# Substitutions in a minibinder against an Arabidopsis MI domain

An arginine, set among the apolar side chains of one helix, marked the binding site on the MI domain of MA3 domain-containing translation regulatory factor 3 from Arabidopsis thaliana. A 66-residue minibinder faced this site with two helices.

Target sequence: RFKEDIVTIIHEYFNSDDIPELIRSLEDLGAPEYNPIFLKKLITLALDRKNHEKEMASVLLSSLHIEMFTTEDVADGFVMLLESAEDTALDILDASNELALFLARAVIDDVLAPFNLEEISS

Starting binder sequence: NEIKIFIELLEENYDELKRLGKQLRKAARENDEEFEKAYDEFSKIVKRNWKEALEIAKEIEAAEAQ

However plausible, the structures and binding effects described here were computed, and none was measured. Each candidate carried two substitutions in the binder and was compared with the baseline, the best design up to that point. Substitutions were carried forward only where stated.

## The target's Asn51–Glu55 patch and neighbouring surfaces

In candidate 1, p.Leu24Arg and p.Tyr39Asn left the predicted hold on the target about as it was. Binder Arg24 replaced leucine's packing against target Glu55 with a salt bridge, but lay near the like charge of target Arg105. Binder Asn39 only grazed target Asn51, where tyrosine had rested. Gains and losses may have cancelled.

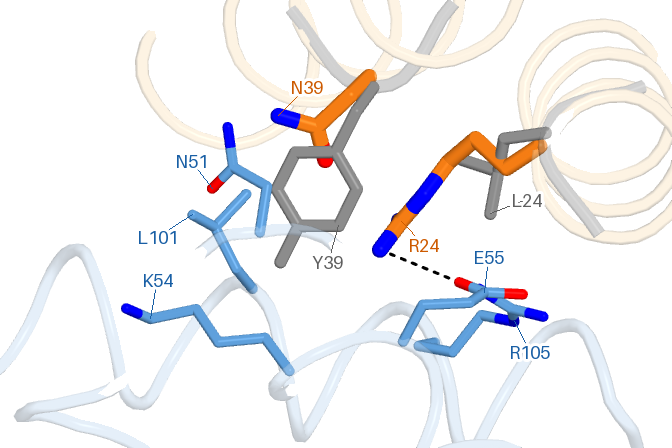
Substitutions p.Leu24Arg and p.Tyr39Asn near target Asn51, Glu55 and Arg105, with old side chains gray, new ones orange and target residues blue. Here and below, any dashes link polar atoms that lie close in one sampled model; the text counts only contacts that most of the models share.

Checked in silico, candidate 2, with p.Phe35Asn and p.Lys47His, looked like a downgrade. Binder Phe35 had covered target Asn51, His52 and Glu55, which asparagine scarcely reached. Binder His47 stayed against target Asn97 and Leu101 but lacked lysine's salt bridge to Glu98. Either loss could have contributed.

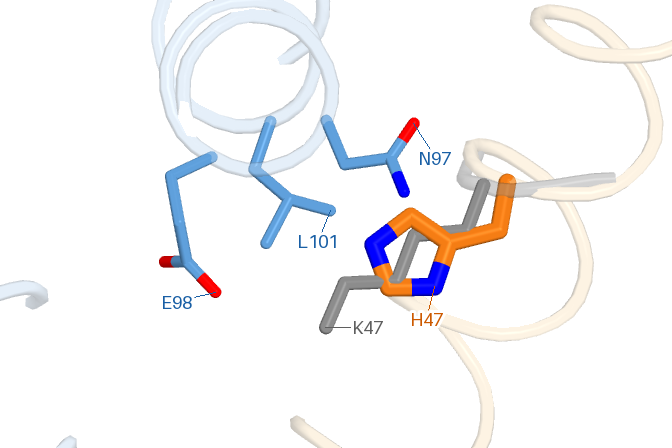
Substitution p.Lys47His beside target Asn97, Glu98 and Leu101.

With p.Lys18Phe and p.Tyr39Leu, candidate 3 was predicted to grip the target about as well as the baseline. Binder Lys18 had formed a hydrogen bond to the backbone of target Ile108 and a salt bridge with Asp110. Phenylalanine instead lay against Ile108, perhaps compensating through apolar contact. Binder Leu39 met target Asn51 as tyrosine had.

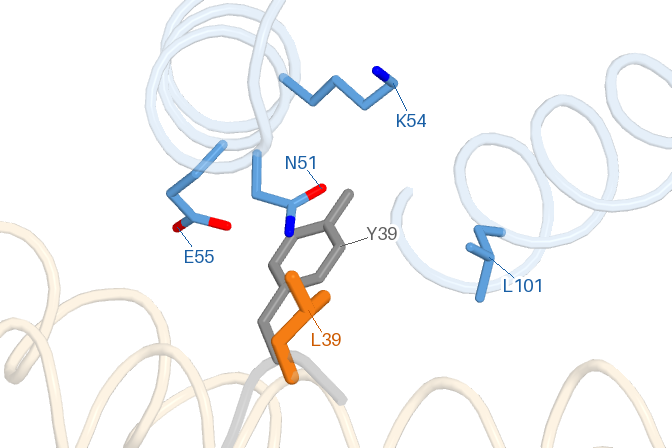
Substitution p.Tyr39Leu with target Asn51, Lys54, Glu55 and Leu101.

Under p.Ser43Ile and p.Trp50Leu, in candidate 4, the modelled interface became slightly weaker. Binder Ile43 contacted target Leu101, as serine had. Binder Leu50 remained against target Ser96 and Asn97 but lost tryptophan's hydrogen bond to Ser96 and its reach to Ala100. Leucine's smaller size and lack of a side-chain donor may have been responsible.

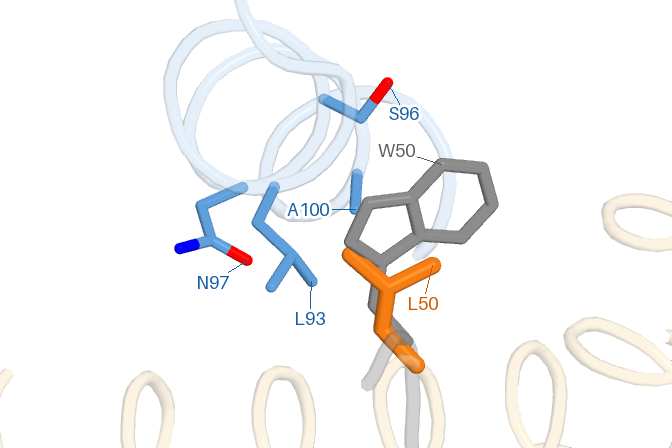
Substitution p.Trp50Leu facing target Ser96, Asn97 and Ala100.

In candidate 5, p.Leu24Ile and p.Tyr39Phe made the predicted hold slightly tighter. Binder Ile24 preserved the contact with target Glu55, while Phe39 kept target Asn51 and added Lys54. A phenyl ring can rest on the aliphatic part of a lysine, a possible source of the small gain. This candidate became the baseline.

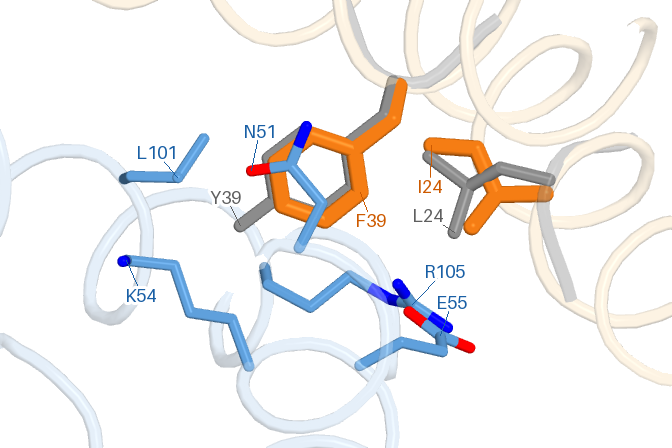
Substitutions p.Tyr39Phe and p.Leu24Ile near target Asn51, Lys54 and Glu55.

## The rim of the site and target Arg105

Candidate 6, with p.Asn1Tyr and p.Leu54Trp, appeared by computation to be a poorer binder. Binder Asn1 had hydrogen-bonded to the backbone of target Ser121, a residue that tyrosine only brushed. Binder Trp54 reached target Ile92 and Leu93, whereas leucine had no consistent partner. The added apolar contact was therefore not enough to make the pair favorable.

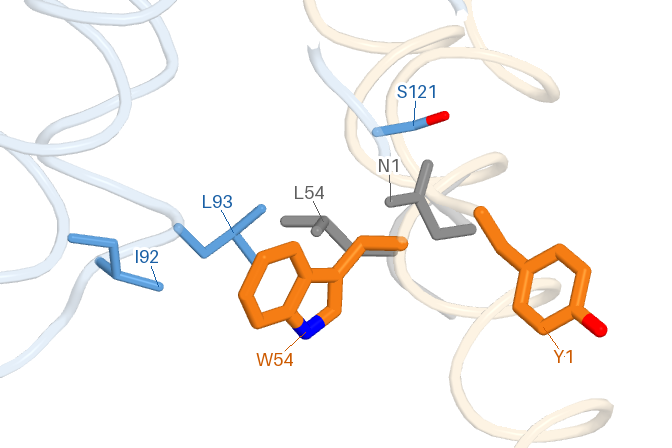
Substitutions p.Asn1Tyr and p.Leu54Trp with target Ile92, Leu93 and Ser121.

With p.Gly21Thr and p.Ala28Phe, candidate 7 was predicted to grip the target better. Binder Thr21 settled against target Arg105, which glycine had hardly reached. Binder Phe28 retained the backbone hydrogen bond to target His52 and spread its ring over His52, Glu55 and Met56. Nearby, binder Arg29 gained a salt bridge with target Asp17. The larger side chains probably filled vacant space, and both entered the baseline.

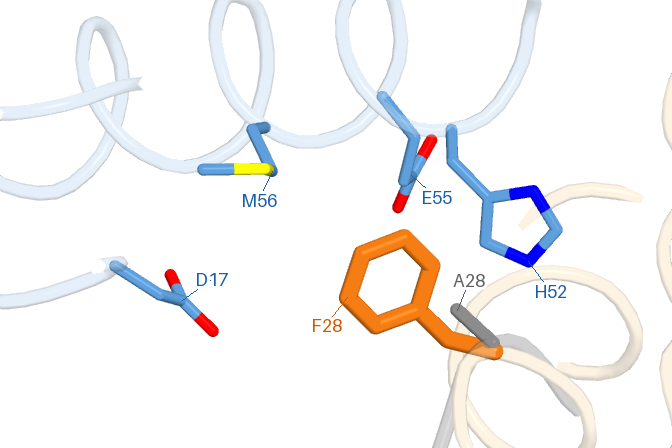
Substitution p.Ala28Phe among target Asp17, His52, Glu55 and Met56.

Under p.Thr21Ala and p.Arg29Lys, the modelled interface of candidate 8 became neither stronger nor weaker. Binder Ala21 largely withdrew from target Arg105, while binder Lys29 conserved the positive charge and the salt bridge to target Asp17. Threonine's contact thus seemed dispensable.

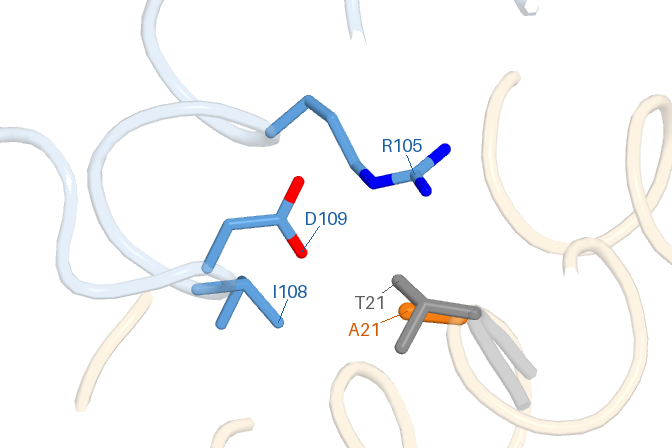
Substitution p.Thr21Ala opposite target Arg105, Ile108 and Asp109.

## The apolar face around target Leu101 and Leu103

Evaluated in silico, p.Phe6Trp and p.Tyr14Ile made candidate 9 look like a step down. Binder Trp6 kept phenylalanine's contacts with target Ala100 and Leu103 and added Ala104. However, binder Ile14 lost most of tyrosine's contact with target Ile108, and binder Lys18 also let go of that residue. Uncovering Ile108 was one plausible cause, although the bulkier tryptophan could not be excluded.

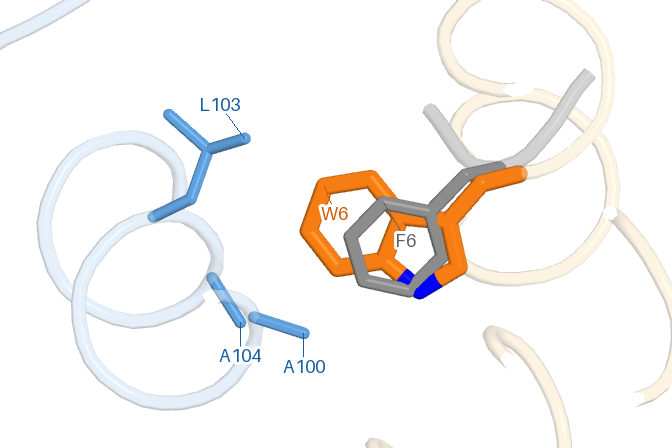
Substitution p.Phe6Trp beside target Ala100, Leu103 and Ala104.

With p.Ile3Trp and p.Lys47Asn, candidate 10 had much the same predicted grip as the baseline. Binder Trp3 kept target Leu82 and Leu103 and exchanged Ser121 for Ser96 and Ala100. Binder Asn47 lost the salt bridge to target Glu98 and most contact with Asn97. Tolerance of this loss suggested that removing binder Phe35 had been the costlier change in candidate 2.

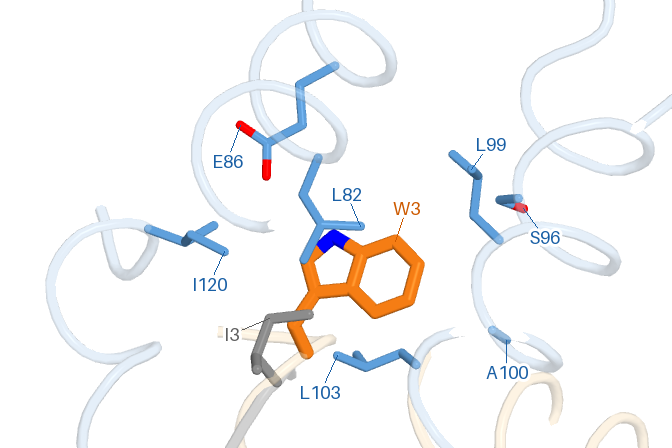
Substitution p.Ile3Trp among target Leu82, Ser96, Ala100 and Leu103.

Under p.Asn1Phe and p.Ser43Leu, in candidate 11, the computed interface became far weaker. Binder Phe1 gave up the hydrogen bond to the backbone of target Ser121 and found no lasting partner. Binder Leu43 engaged target Leu101, which serine had only skimmed, while binder Val46 lost its contact there. Leucine may have disturbed the fit of helix 2, but the contacts did not explain so large a drop.

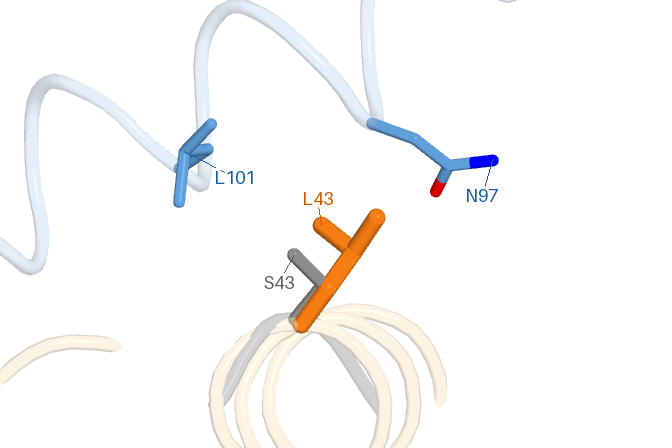
Substitution p.Ser43Leu near target Asn97 and Leu101.

In candidate 12, p.Asn1Met and p.Thr21Ala left the expected hold essentially unchanged. Binder Ala21 this time maintained the contact with target Arg105. Binder Met1 lost the hydrogen bond to target Ser121, so that loss alone was unlikely to explain candidates 6 and 11. Their aromatic first residues or their accompanying substitutions were likelier causes.

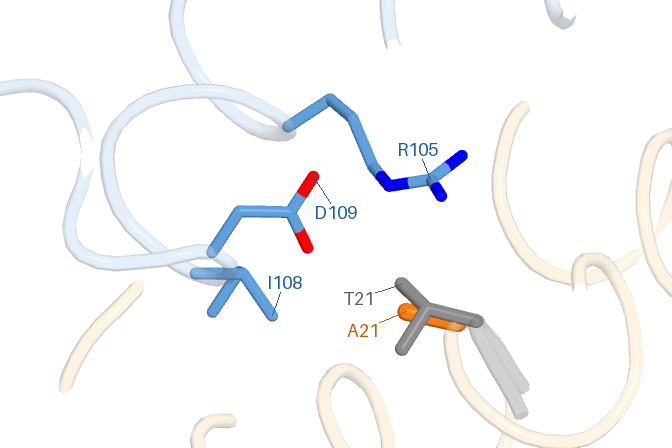
Substitution p.Thr21Ala with target Arg105, Ile108 and Asp109.

## Binder helix 2 beside target Asn51

Checked computationally, candidate 13, with p.Lys4Gln and p.Phe39Gln, looked like an even trade. Binder Gln4, like lysine, made only glancing contact with target Ser121. Binder Phe39 had lain against target Asn51, Lys54, Glu55 and Leu101, whereas glutamine merely brushed Asn51 and Glu55. The contacts did not explain why this loss was tolerated.

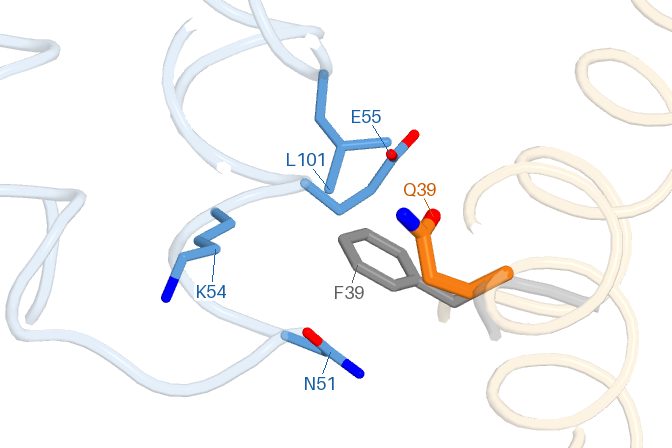
Substitution p.Phe39Gln facing target Asn51, Lys54, Glu55 and Leu101.

With p.Phe39Tyr and p.Asp40Asn, candidate 14 was predicted to grip about as firmly as the baseline. Binder Tyr39 kept phenylalanine's partners except target Lys54. Binder Asn40, whose amide can donate as well as accept, hydrogen-bonded to target Asn51, which aspartate had scarcely met. These small changes may have offset each other.

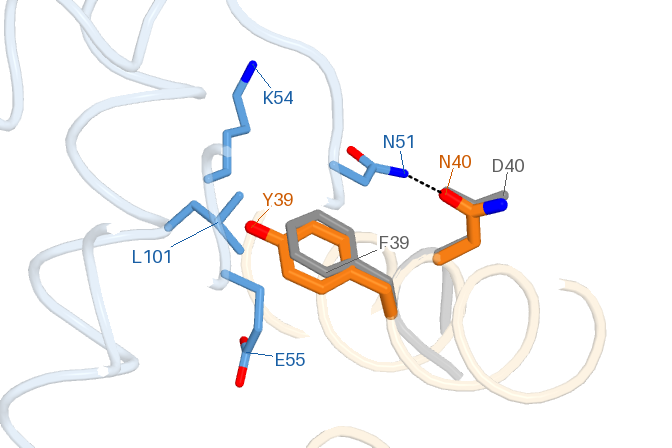
Substitutions p.Phe39Tyr and p.Asp40Asn near target Asn51, Lys54, Glu55 and Leu101.

## Binder helix 1, from target Leu117 to His52

Under p.Ile3Leu and p.Ile7Gly, the modelled interface of candidate 15 became stronger. Binder residue 3 shifted from target Leu82 and Leu103 to Leu117 and Ile120, keeping Ser121, while binder Gly7 largely vacated Leu117. Binder Glu11 and Phe42 gained contact with target Pro114 and Ile108, respectively, and binder Tyr14 hydrogen-bonded to target Asp110. Removing bulk may have made room for leucine and let the helix seat better. Both substitutions joined the baseline.

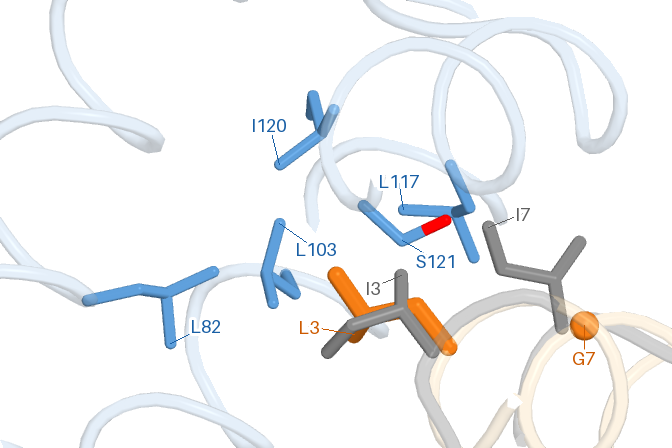
Substitutions p.Ile3Leu and p.Ile7Gly among target Leu82, Leu103, Leu117, Ile120 and Ser121.

In candidate 16, p.Lys4Asp and p.Tyr14Phe left the predicted hold much as it was. Binder Asp4 still touched target Glu118, now bringing like charges together. Binder Phe14 lost the hydrogen bond to target Asp110 but kept Ile108 and added Val107, suggesting that the ring mattered more than the hydroxyl.

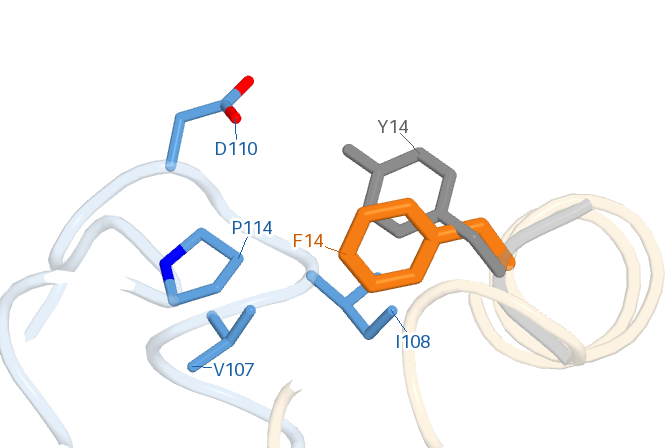
Substitution p.Tyr14Phe beside target Val107, Ile108 and Asp110.

Assessed in silico, candidate 17, with p.Gly7Trp and p.Phe39Thr, looked like a downgrade. Unlike glycine, binder Trp7 lay against target Pro114 and Leu117, but binder Lys4, Glu11 and Tyr14 lost their respective links to target Glu118, Pro114 and Asp110. Of phenylalanine's partners, binder Thr39 kept only target Asn51. Since other polar residues had been tolerated at binder position 39, bulk at position 7 seemed the likelier cause.

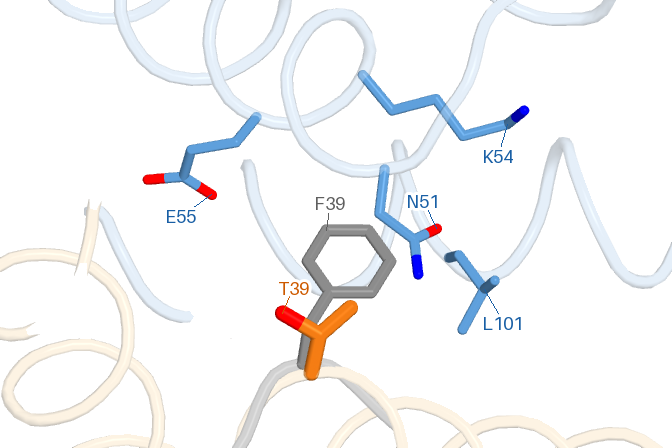
Substitution p.Phe39Thr with target Asn51, Lys54, Glu55 and Leu101.

With p.Phe28His and p.Glu36Tyr, candidate 18 was expected to grip the target about equally well. Binder His28 lost target Met56 but stayed against His52 and Glu55 and hydrogen-bonded to His52. Binder Tyr36 traded glutamate's hydrogen bond to target Asn51 for one to His52 and rested against both residues. Polar contacts may have made up for the lost packing.

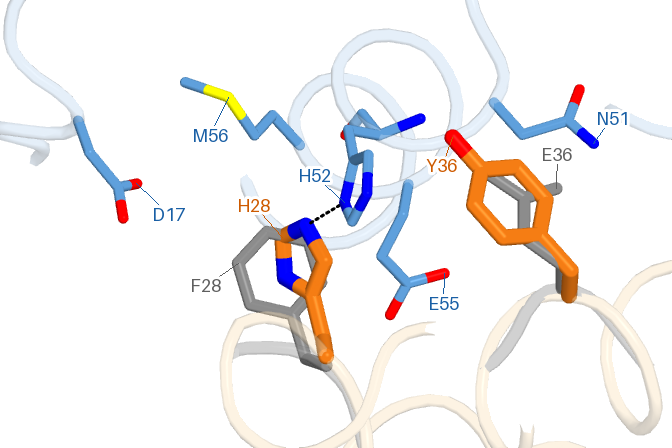
Substitutions p.Phe28His and p.Glu36Tyr near target Asn51, His52, Glu55 and Met56.

## The whole interface

Candidate 15 was the best design overall, with predicted binding far better than that of the starting binder and a confidently modelled interface. It carried p.Ile3Leu, p.Ile7Gly, p.Gly21Thr, p.Leu24Ile, p.Ala28Phe and p.Tyr39Phe.

Final binder sequence: NELKIFGELLEENYDELKRLTKQIRKAFRENDEEFEKAFDEFSKIVKRNWKEALEIAKEIEAAEAQ

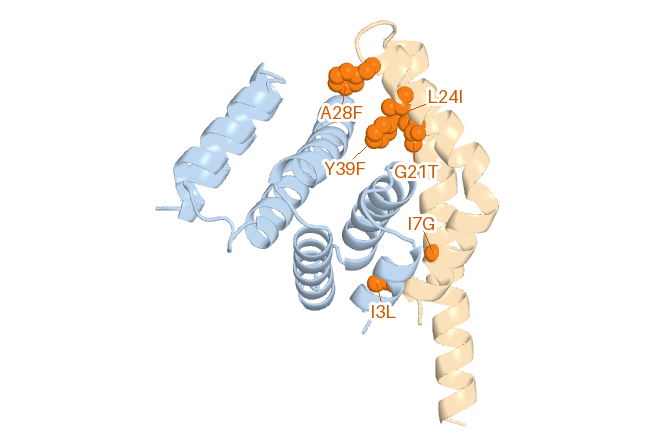
The final complex, with the target pale blue, the binder pale orange and side chains that differ from the start shown as orange spheres.

Because substitutions came in pairs, preferences at single positions remained inferences. The predictions favored apolar cover of the target helix from Ala100 to Ile108, supplied by binder Phe6, Leu10, Leu17, Phe42 and Val46 and an aromatic ring at position 14. They also favored rings at binder positions 28 and 35 over target His52 and Glu55, tryptophan at position 50 beside target Ser96, and binder Leu3 paired with Gly7 near target Leu117.

Threonine or alanine served at binder position 21, and arginine or lysine at 29 met target Asp17. Binder position 39 was fairly permissive, and the salt bridges from binder Lys18 and Lys47 appeared replaceable. The predictions disfavored pairs that removed the ring at binder position 14, 35 or, more mildly, 50, and pairs that placed an aromatic residue at 1, a branched apolar residue at 43, or tryptophan at 6, 7 or 54, even when that bulk added contacts.